Scientist: How does a binder grip a site where greasy side chains lie among histidines and charged groups? It has to cover the former without stranding the latter away from water. The target is 2,4-dihydroxyhept-2-ene-1,7-dioic acid aldolase from Alteromonadaceae.

Target sequence: MLGIVFTSLIDMLEEKVSPEFADDVIMEAELENDGAYTAVGYYPFEEMQRLLGVLVEKTGKSANELLYDFGYYLFGKLATVHSDVLANTNGMLDMLMHLDGDIHVQVKKLYPDADLPRFKVLSRTDTAMRLQYYSERELYPLAEGLMDAAAAYYNCKLERETHQLDTPHTYEFSISLVS

Starting minibinder, 67 residues: GFRALTREEVDRLSKRELLKYSAAYMAFREEAARNGGEEAEEIVRELEEAMAPHAPYLAAFEFYQAL

Folding the sequences together gives this model.
Amino acid sequence: MLGIVFTSLIDMLEEKVSPEFADDVIMEAELENDGAYTAVGYYPFEEMQRLLGVLVEKTGKSANELLYDFGYYLFGKLATVHSDVLANTNGMLDMLMHLDGDIHVQVKKLYPDADLPRFKVLSRTDTAMRLQYYSERELYPLAEGLMDAAAAYYNCKLERETHQLDTPHTYEFSISLVS
Amino acid sequence: GFRALTREEVDRLSKRELLKYSAAYMAFREEAARNGGEEAEEIVRELEEAMAPHAPYLAAFEFYQAL
Repeated sequence: MLGIVFTSLIDMLEEKVSPEFADDVIMEAELENDGAYTAVGYYPFEEMQRLLGVLVEKTGKSANELLYDFGYYLFGKLATVHSDVLANTNGMLDMLMHLDGDIHVQVKKLYPDADLPRFKVLSRTDTAMRLQYYSERELYPLAEGLMDAAAAYYNCKLERETHQLDTPHTYEFSISLVS
Repeated sequence: GFRALTREEVDRLSKRELLKYSAAYMAFREEAARNGGEEAEEIVRELEEAMAPHAPYLAAFEFYQAL
């Protein structure tokens, strides 16, 4: 998992709760690096699972709820364009369409050993999309949070359903724009 | 230092160059937010407009990096 995901999670805990809470979560997760992540590094997904497990215990929220909340925070943190220019409902589906493009190749060049998710656009209309997601890490609630935060940047209302497919580790997002 | 590209210069970037430039822009924007003056804020505003045609791709890249 990319280091920027870990550093962003720690930042979220510090910002939304406190630096002391973030330190407690890191300590209880028993991480090999004591939480010393770098954004450009690549780290074992097991360390994220440990952090989430501690968060479930300390907050009483489910892992799915925590992943969703984190995804929502994370998109706003990482967005490279922050302006009313994203306020276009067509921009939301155009953004998602790029996930079935060359982005995987660009990230693989930066992190050759990374285990990266795969996306496929199964269908698209002017107002709807079926988007397939594959990853052994099965982070669909994180993707849902990211989508809802992105919709806020595109000034659109998103309705979505998530279905697990028969193929292992594979999910389908059925997405509709509601003006 | 950070060089503010024109819209035409941004439009000529390859995808790889665009992603590198976007990272440099984000670092500049964060610094401007901490220590910003009117000049830095004007540069940020101009660059947001130059980057706007590429916003869907850049947002998808950020989305993807999280997963």

Colleague: We can compare each variant with the baseline, the best design so far. All structures and binding effects here are computed, and none has been checked by experiment.

Scientist: What would you expect from L58S in the binder's third helix?

Colleague: Expect weaker binding, likely. Leu58 only grazes the target's Thr80 and Val81, and serine only grazes its His82. Binder Met26, Ala55 and Pro56 each lose a contact, so leucine may help indirectly by seating the helices. It stays.

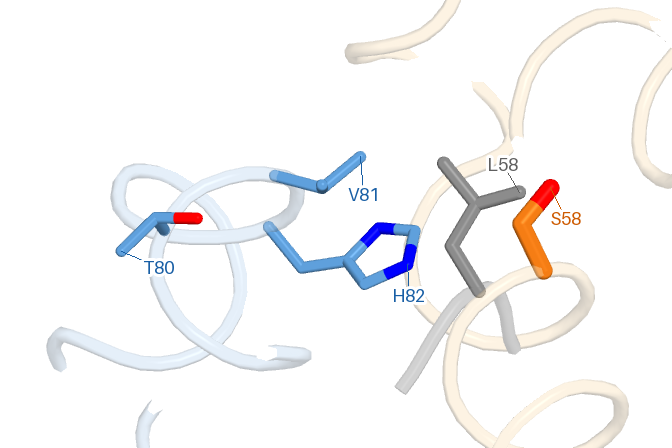
L58S, with the old side chain in gray, the new one in orange, and target Thr80, Val81 and His82 in blue. Throughout, dashed lines are the polar contacts of just the one model drawn; a bond that most other predictions lack is treated as absent in the text.

Scientist: Your verdict on K15N in the second helix: help, hindrance or neither?

Colleague: A predicted help. Lysine brushes the target's Asp102 and Gln106, whereas asparagine rests against Asp102 and hydrogen-bonds to it. A short, well-placed amide seems to suit this spot better than a flexible charge. K15N joins the baseline.

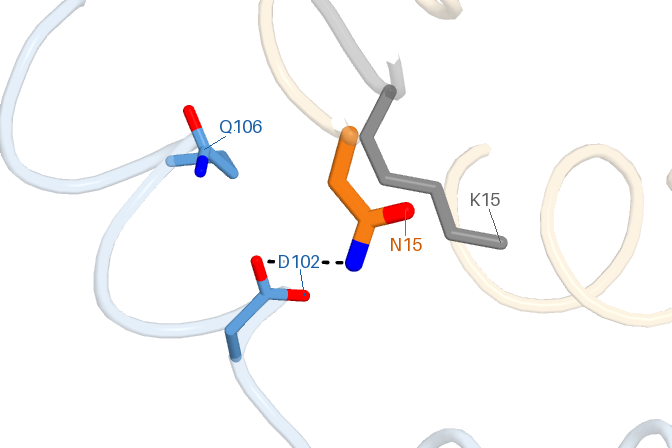
K15N beside target Asp102 and Gln106.

Scientist: Say Y57H and A66L go into the third helix. Gain, loss or no real change?

Colleague: A large predicted loss, so neither is kept. Tyr57 lies against the target's His98, Asp102 and Ile103, hydrogen-bonding to Asp102, while Ala66 meets its Leu74 and Leu146. The variant cannot be placed reliably, so there are no new contacts to explain the loss.

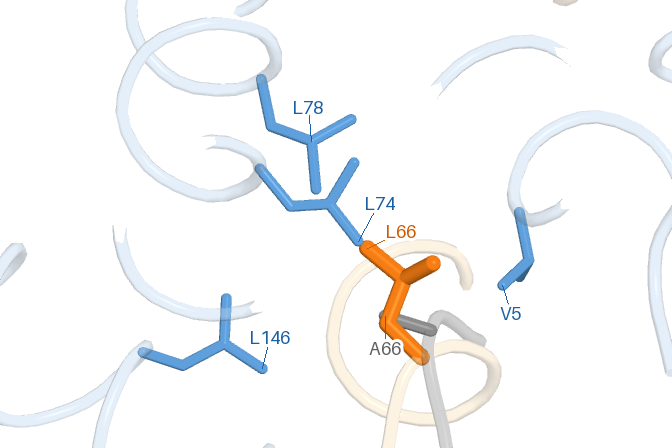
A66L with target Val5, Leu74, Leu78 and Leu146.

Scientist: Judge A23L, M26L, R29E and E48S together: does binding drop?

Colleague: No, it is predicted to hold steady. On the second helix, Leu23 reaches target Leu2, Leu26 trades target His82 for Ile4, Ala39 and Val40, and position 29 remains marginal. Ser48 removes a negative charge near target Asp84. However, binder Ala59 and Ala66 lose packing, perhaps cancelling the gains. The baseline stands.

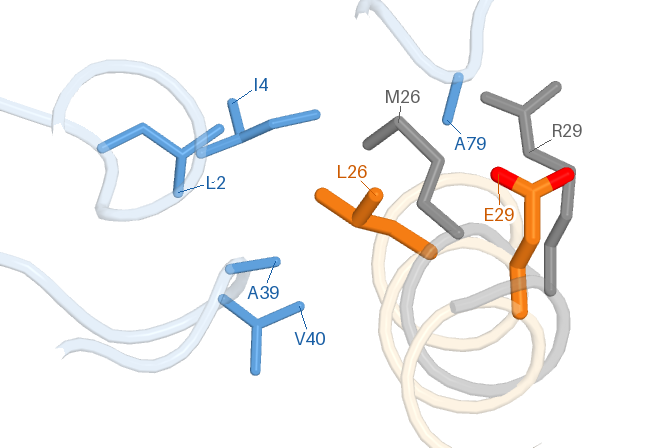
M26L and R29E near target Ile4, Ala39, Val40 and Ala79, with the old binder laid onto the new pose.

Scientist: Tag L67W, at the binder's tip: better, worse or tie.

Colleague: Far worse, by prediction. Leucine nestles among target Phe119, Leu142, Ala143 and Leu146, with a backbone hydrogen bond to Arg137. Tryptophan reaches other hydrophobic residues, including target Phe75 and Met95, but the binder shifts, losing that bond and Asn15's bond to target Asp102. The ring probably needs too much room, and leucine stays.

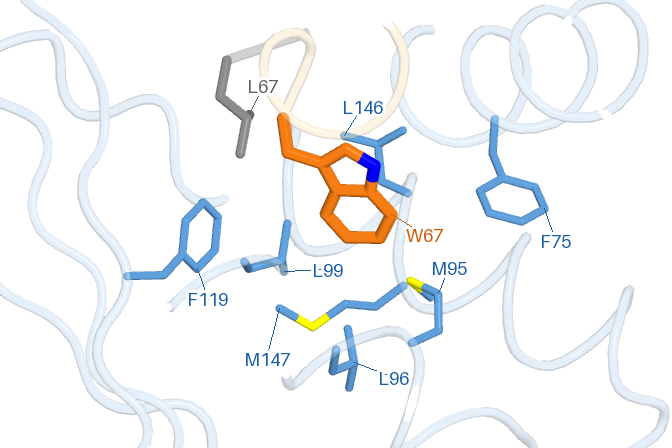
L67W among target Phe75, Met95, Leu99, Phe119 and Leu146.

Scientist: After A55S and Y57I, does the binder attach better?

Colleague: No, it is predicted to attach far less well, and no trustworthy pose emerges. Ala55 merely skims target Leu86, whereas Tyr57 makes a hydrogen bond to target Asp102 that isoleucine's side chain cannot. That makes Y57I the likelier culprit, though it isn't isolated. Both are dropped.

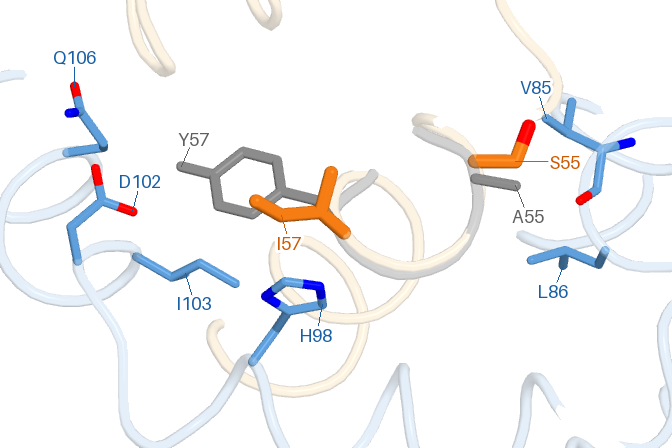
Y57I and A55S laid onto the earlier pose, near target Leu86, His98, Asp102 and Ile103.

Scientist: What would you expect from R16L, A23L, E42R and F63M?

Colleague: Expect much stronger binding, probably. Arg16 sits near the target's similarly charged Lys109, while leucine packs against that lysine, Gln106 and Leu110. Leu23 reaches target Leu2 and Val40, where alanine has no steady contact. Met63 keeps target Met95 and Leu146 but touches less than phenylalanine does, and position 42 has no steady partner either way. Less repulsion and more second-helix packing are plausible causes, but no mutation earns sole credit. All four enter the baseline.

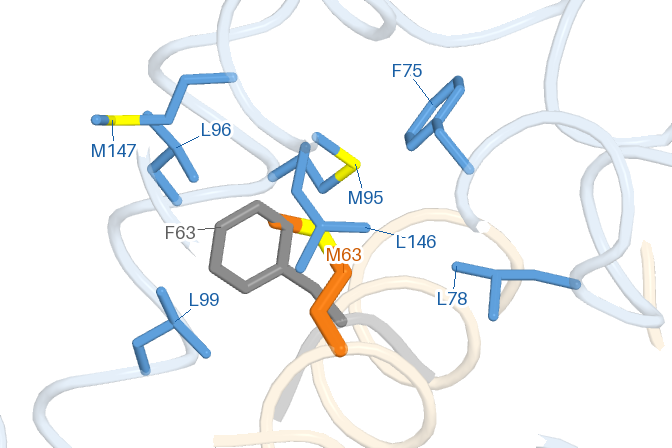
F63M among target Phe75, Met95, Leu96, Leu99, Leu146 and Met147.

Scientist: Are M26Y, E30T, L58H and A60T a help, a hindrance or neither?

Colleague: A large hindrance, as modelled. Tyr26 trades target Ala79 for Ile4, and Thr30 loses glutamate's hydrogen bond to the backbone of target Ala39. His58 gains target Val81 and Thr60 bonds to the backbone of target Met95, but binder Arg29 loses its bond to target His82. The losses may outweigh the additions, and the baseline is unchanged.

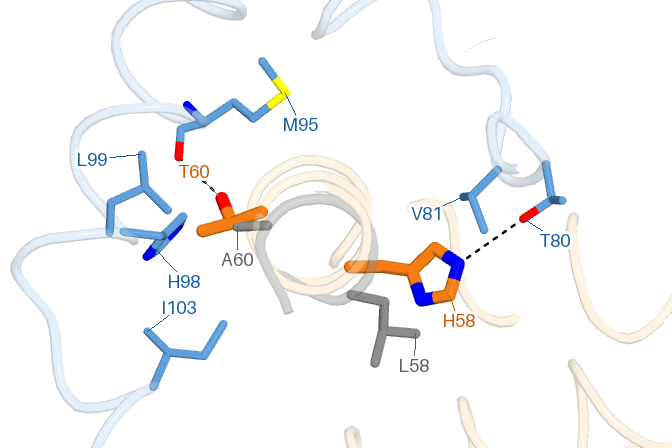
A60T and L58H with target Thr80, Val81, Met95, His98, Leu99 and Ile103.

Scientist: Say we introduce A60L and A66L. Gain, loss or no real change?

Colleague: A predicted loss. Leu60 adds target Met95 and Ile103 to alanine's contacts, and Leu66 presses on target Val5 and Leu74, which alanine only skirts. Yet binder Asn15, Leu19 and Arg29 lose packing, so extra bulk on the third helix may unseat the second. Both alanines stay.

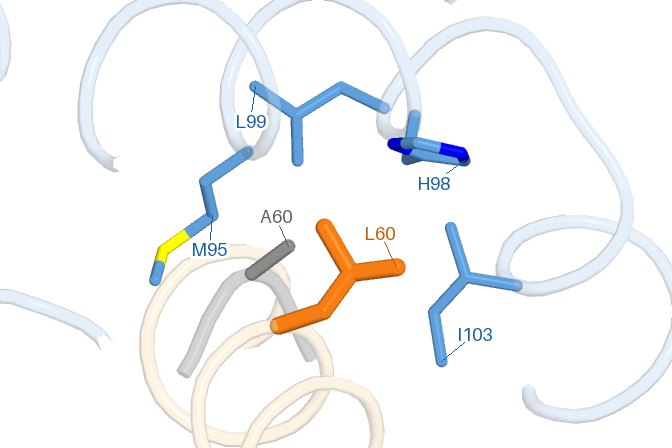
A60L with target Met95, His98, Leu99 and Ile103.

Scientist: Judge E48K with A59I, both in the third helix: does binding drop?

Colleague: No, predicted binding climbs. Glu48 just rests on target Ser83, whereas lysine adds a salt bridge to Asp84, packing on His82 and a hydrogen bond to Thr80's backbone. Ile59 keeps target Met95 and exchanges Thr80 and Leu86 for Phe75, Leu78 and His82. Matching charge and fuller hydrophobic packing could both contribute, and both mutations are carried forward.

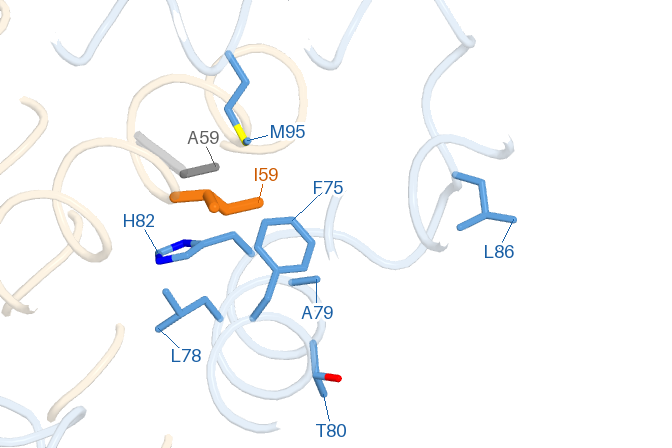
A59I among target Phe75, Leu78, His82 and Met95.

Scientist: Tag the variant with M26T, A60K, E62M and Y64L: better, worse or tie.

Colleague: Far worse in the predictions. Leu64 retains most of tyrosine's packing but loses its hydrogen bonds to target His104 and the Pro117 backbone. Met62 gives up a bond to target His82, and Thr26 leaves target Ile4 and His82 for Val40. Lys60 finds backbone partners but brings charge beside target Leu99 and Ile103. Any of these could hurt, and none is kept.

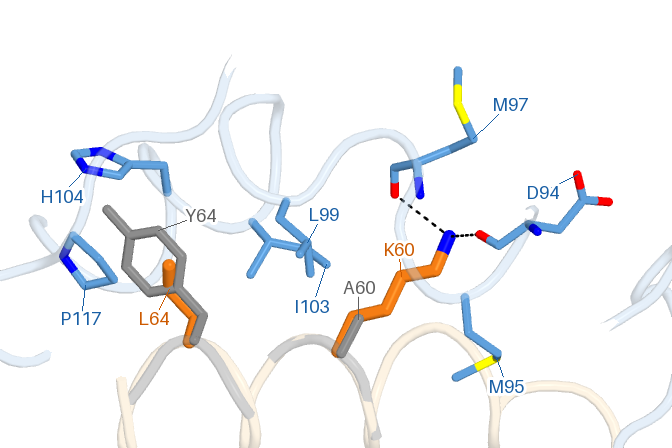
Y64L and A60K with target Asp94, Met97, Ile103, His104 and Pro117.

Scientist: With Y57N alone, does the binder attach better?

Colleague: No, it is expected to attach far less well. Asparagine keeps target His98 but loses Ile103 and Asp102, hydrogen bond included. Binder Asn15 loses packing too. Tyrosine stays, apparently because it offers both a broad ring and a far-reaching hydroxyl.

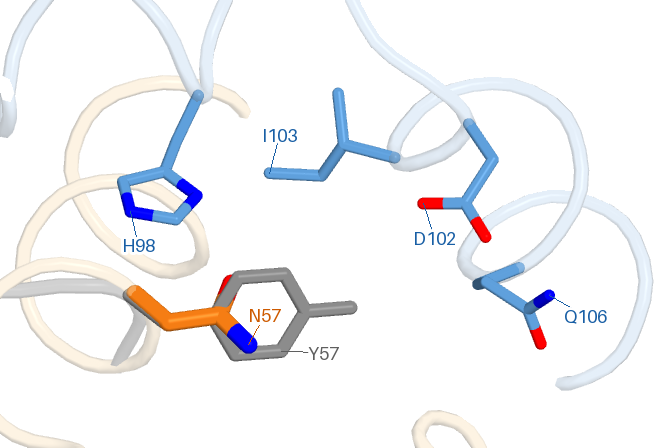
Y57N beside target His98, Asp102, Ile103 and Gln106.

Scientist: What would you expect from N15R, L23V, A60F and Q65R?

Colleague: Expect much weaker binding, likely. Arg15 loses the hydrogen bond to target Asp102, and the shorter Val23 leaves target Leu2 and scarcely reaches Val40. Arg65 loses target Val107 and the backbone bond to Arg137, while Phe60 adds target Met95. The blame can't be divided, and the baseline stands.

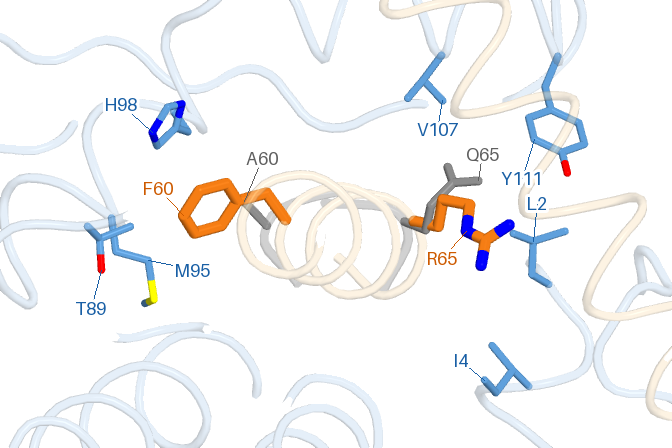
Q65R and A60F with target Leu2, Met95, His98, Val107 and Tyr111.

Scientist: Your verdict on M26K with R42E?

Colleague: A large predicted hindrance. Lys26 keeps target Ile4 but loses His82, and binder Leu23, Tyr25 and Ala27 each shed a contact. Position 42 still has no steady partner, which points toward the lysine, though an indirect charge effect remains possible. Neither is adopted.

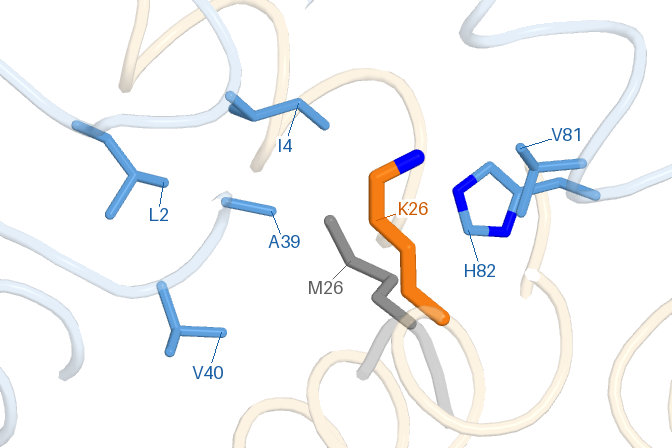
M26K near target Ile4, Val40, Val81 and His82.

Scientist: Say we combine L23M and Y57S. Gain, loss or no real change?

Colleague: A large computed loss. Met23 keeps target Val40 and swaps Leu2 for Tyr111. Ser57 hydrogen-bonds to target His98 but gives up tyrosine's packing and its bond to Asp102. Given Y57N, the missing tyrosine is the likelier cause. The baseline holds.

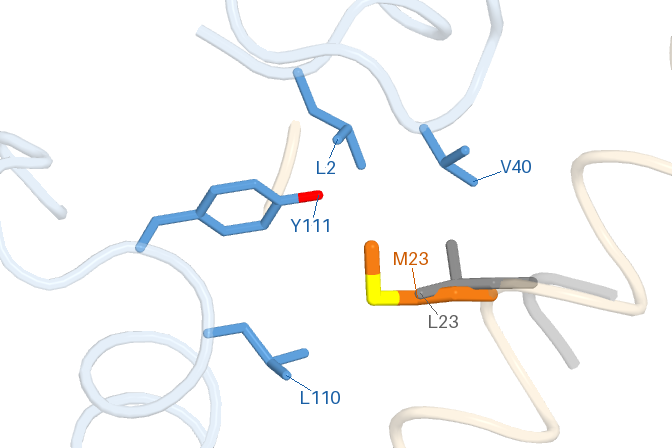
L23M with target Leu2, Val40, Leu110 and Tyr111.

Scientist: Judge N15E, L23F, M26V and L67Y: does binding drop?

Colleague: Yes, it is predicted to drop sharply, with no dependable pose to explain why. Glu15 would replace a hydrogen-bond donor with a negative charge beside target Asp102. Phe23 and Val26 could disturb packing on target Leu2 and Ile4, and Tyr67 may crowd leucine's pocket. All are set aside.

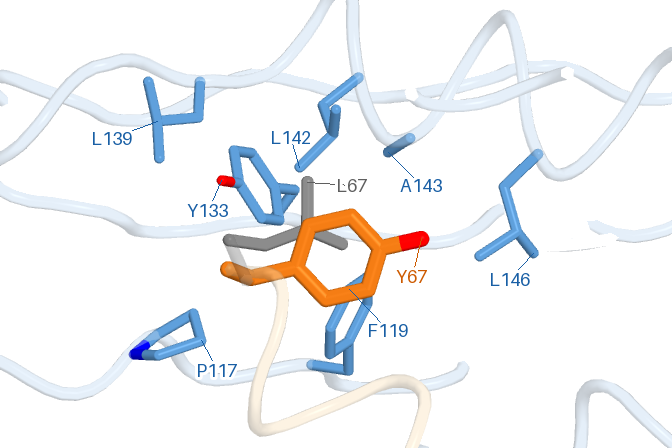
L67Y with target Phe119, Tyr133, Leu142, Ala143 and Leu146.

Scientist: Which design is best overall?

Colleague: The one carrying K15N, R16L, A23L, E42R, E48K, A59I and F63M. It has a confidently modelled interface and is predicted to bind far better than the start.

Final sequence: GFRALTREEVDRLSNLELLKYSLAYMAFREEAARNGGEEAERIVRELKEAMAPHAPYLIAFEMYQAL

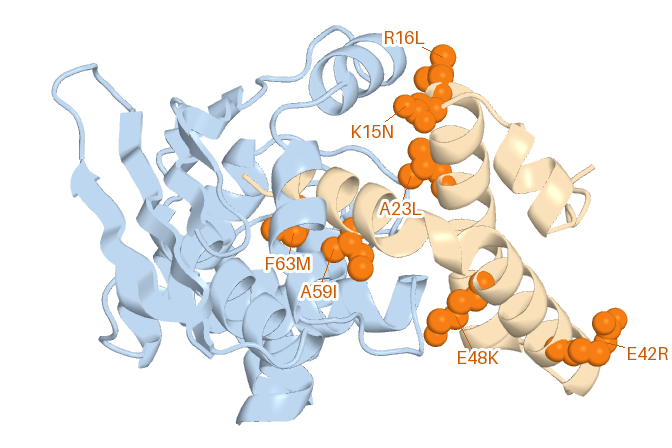
The whole final complex, with the target pale blue, the binder pale orange, and side chains that differ from the start as orange spheres.

Scientist: So what does this target want from a binder?

Colleague: The predictions favor a largely hydrophobic third helix with well-placed polar groups. Binder Ile59, Phe61 and Met63 cover nonpolar surface, and Leu67 fits the pocket by target Phe119. Binder Tyr57, Glu62 and Tyr64 hydrogen-bond to target Asp102, His82 and His104 respectively, while binder Lys48 pairs with target Asp84. On the second helix, they favor asparagine at 15 for hydrogen bonding, with leucines at 16 and 23 and methionine at 26 for packing.

Single mutations support Asn15, Tyr57, Leu58 and Leu67; the rest is inferred from grouped changes and contacts. The predictions argue against smaller residues at 57, serine at 58 and large aromatics at 67. More tentatively, they favor keeping 60 and 66 small, leaving 26 uncharged, and avoiding like charges beside the target's Asp84, Asp102 and Lys109.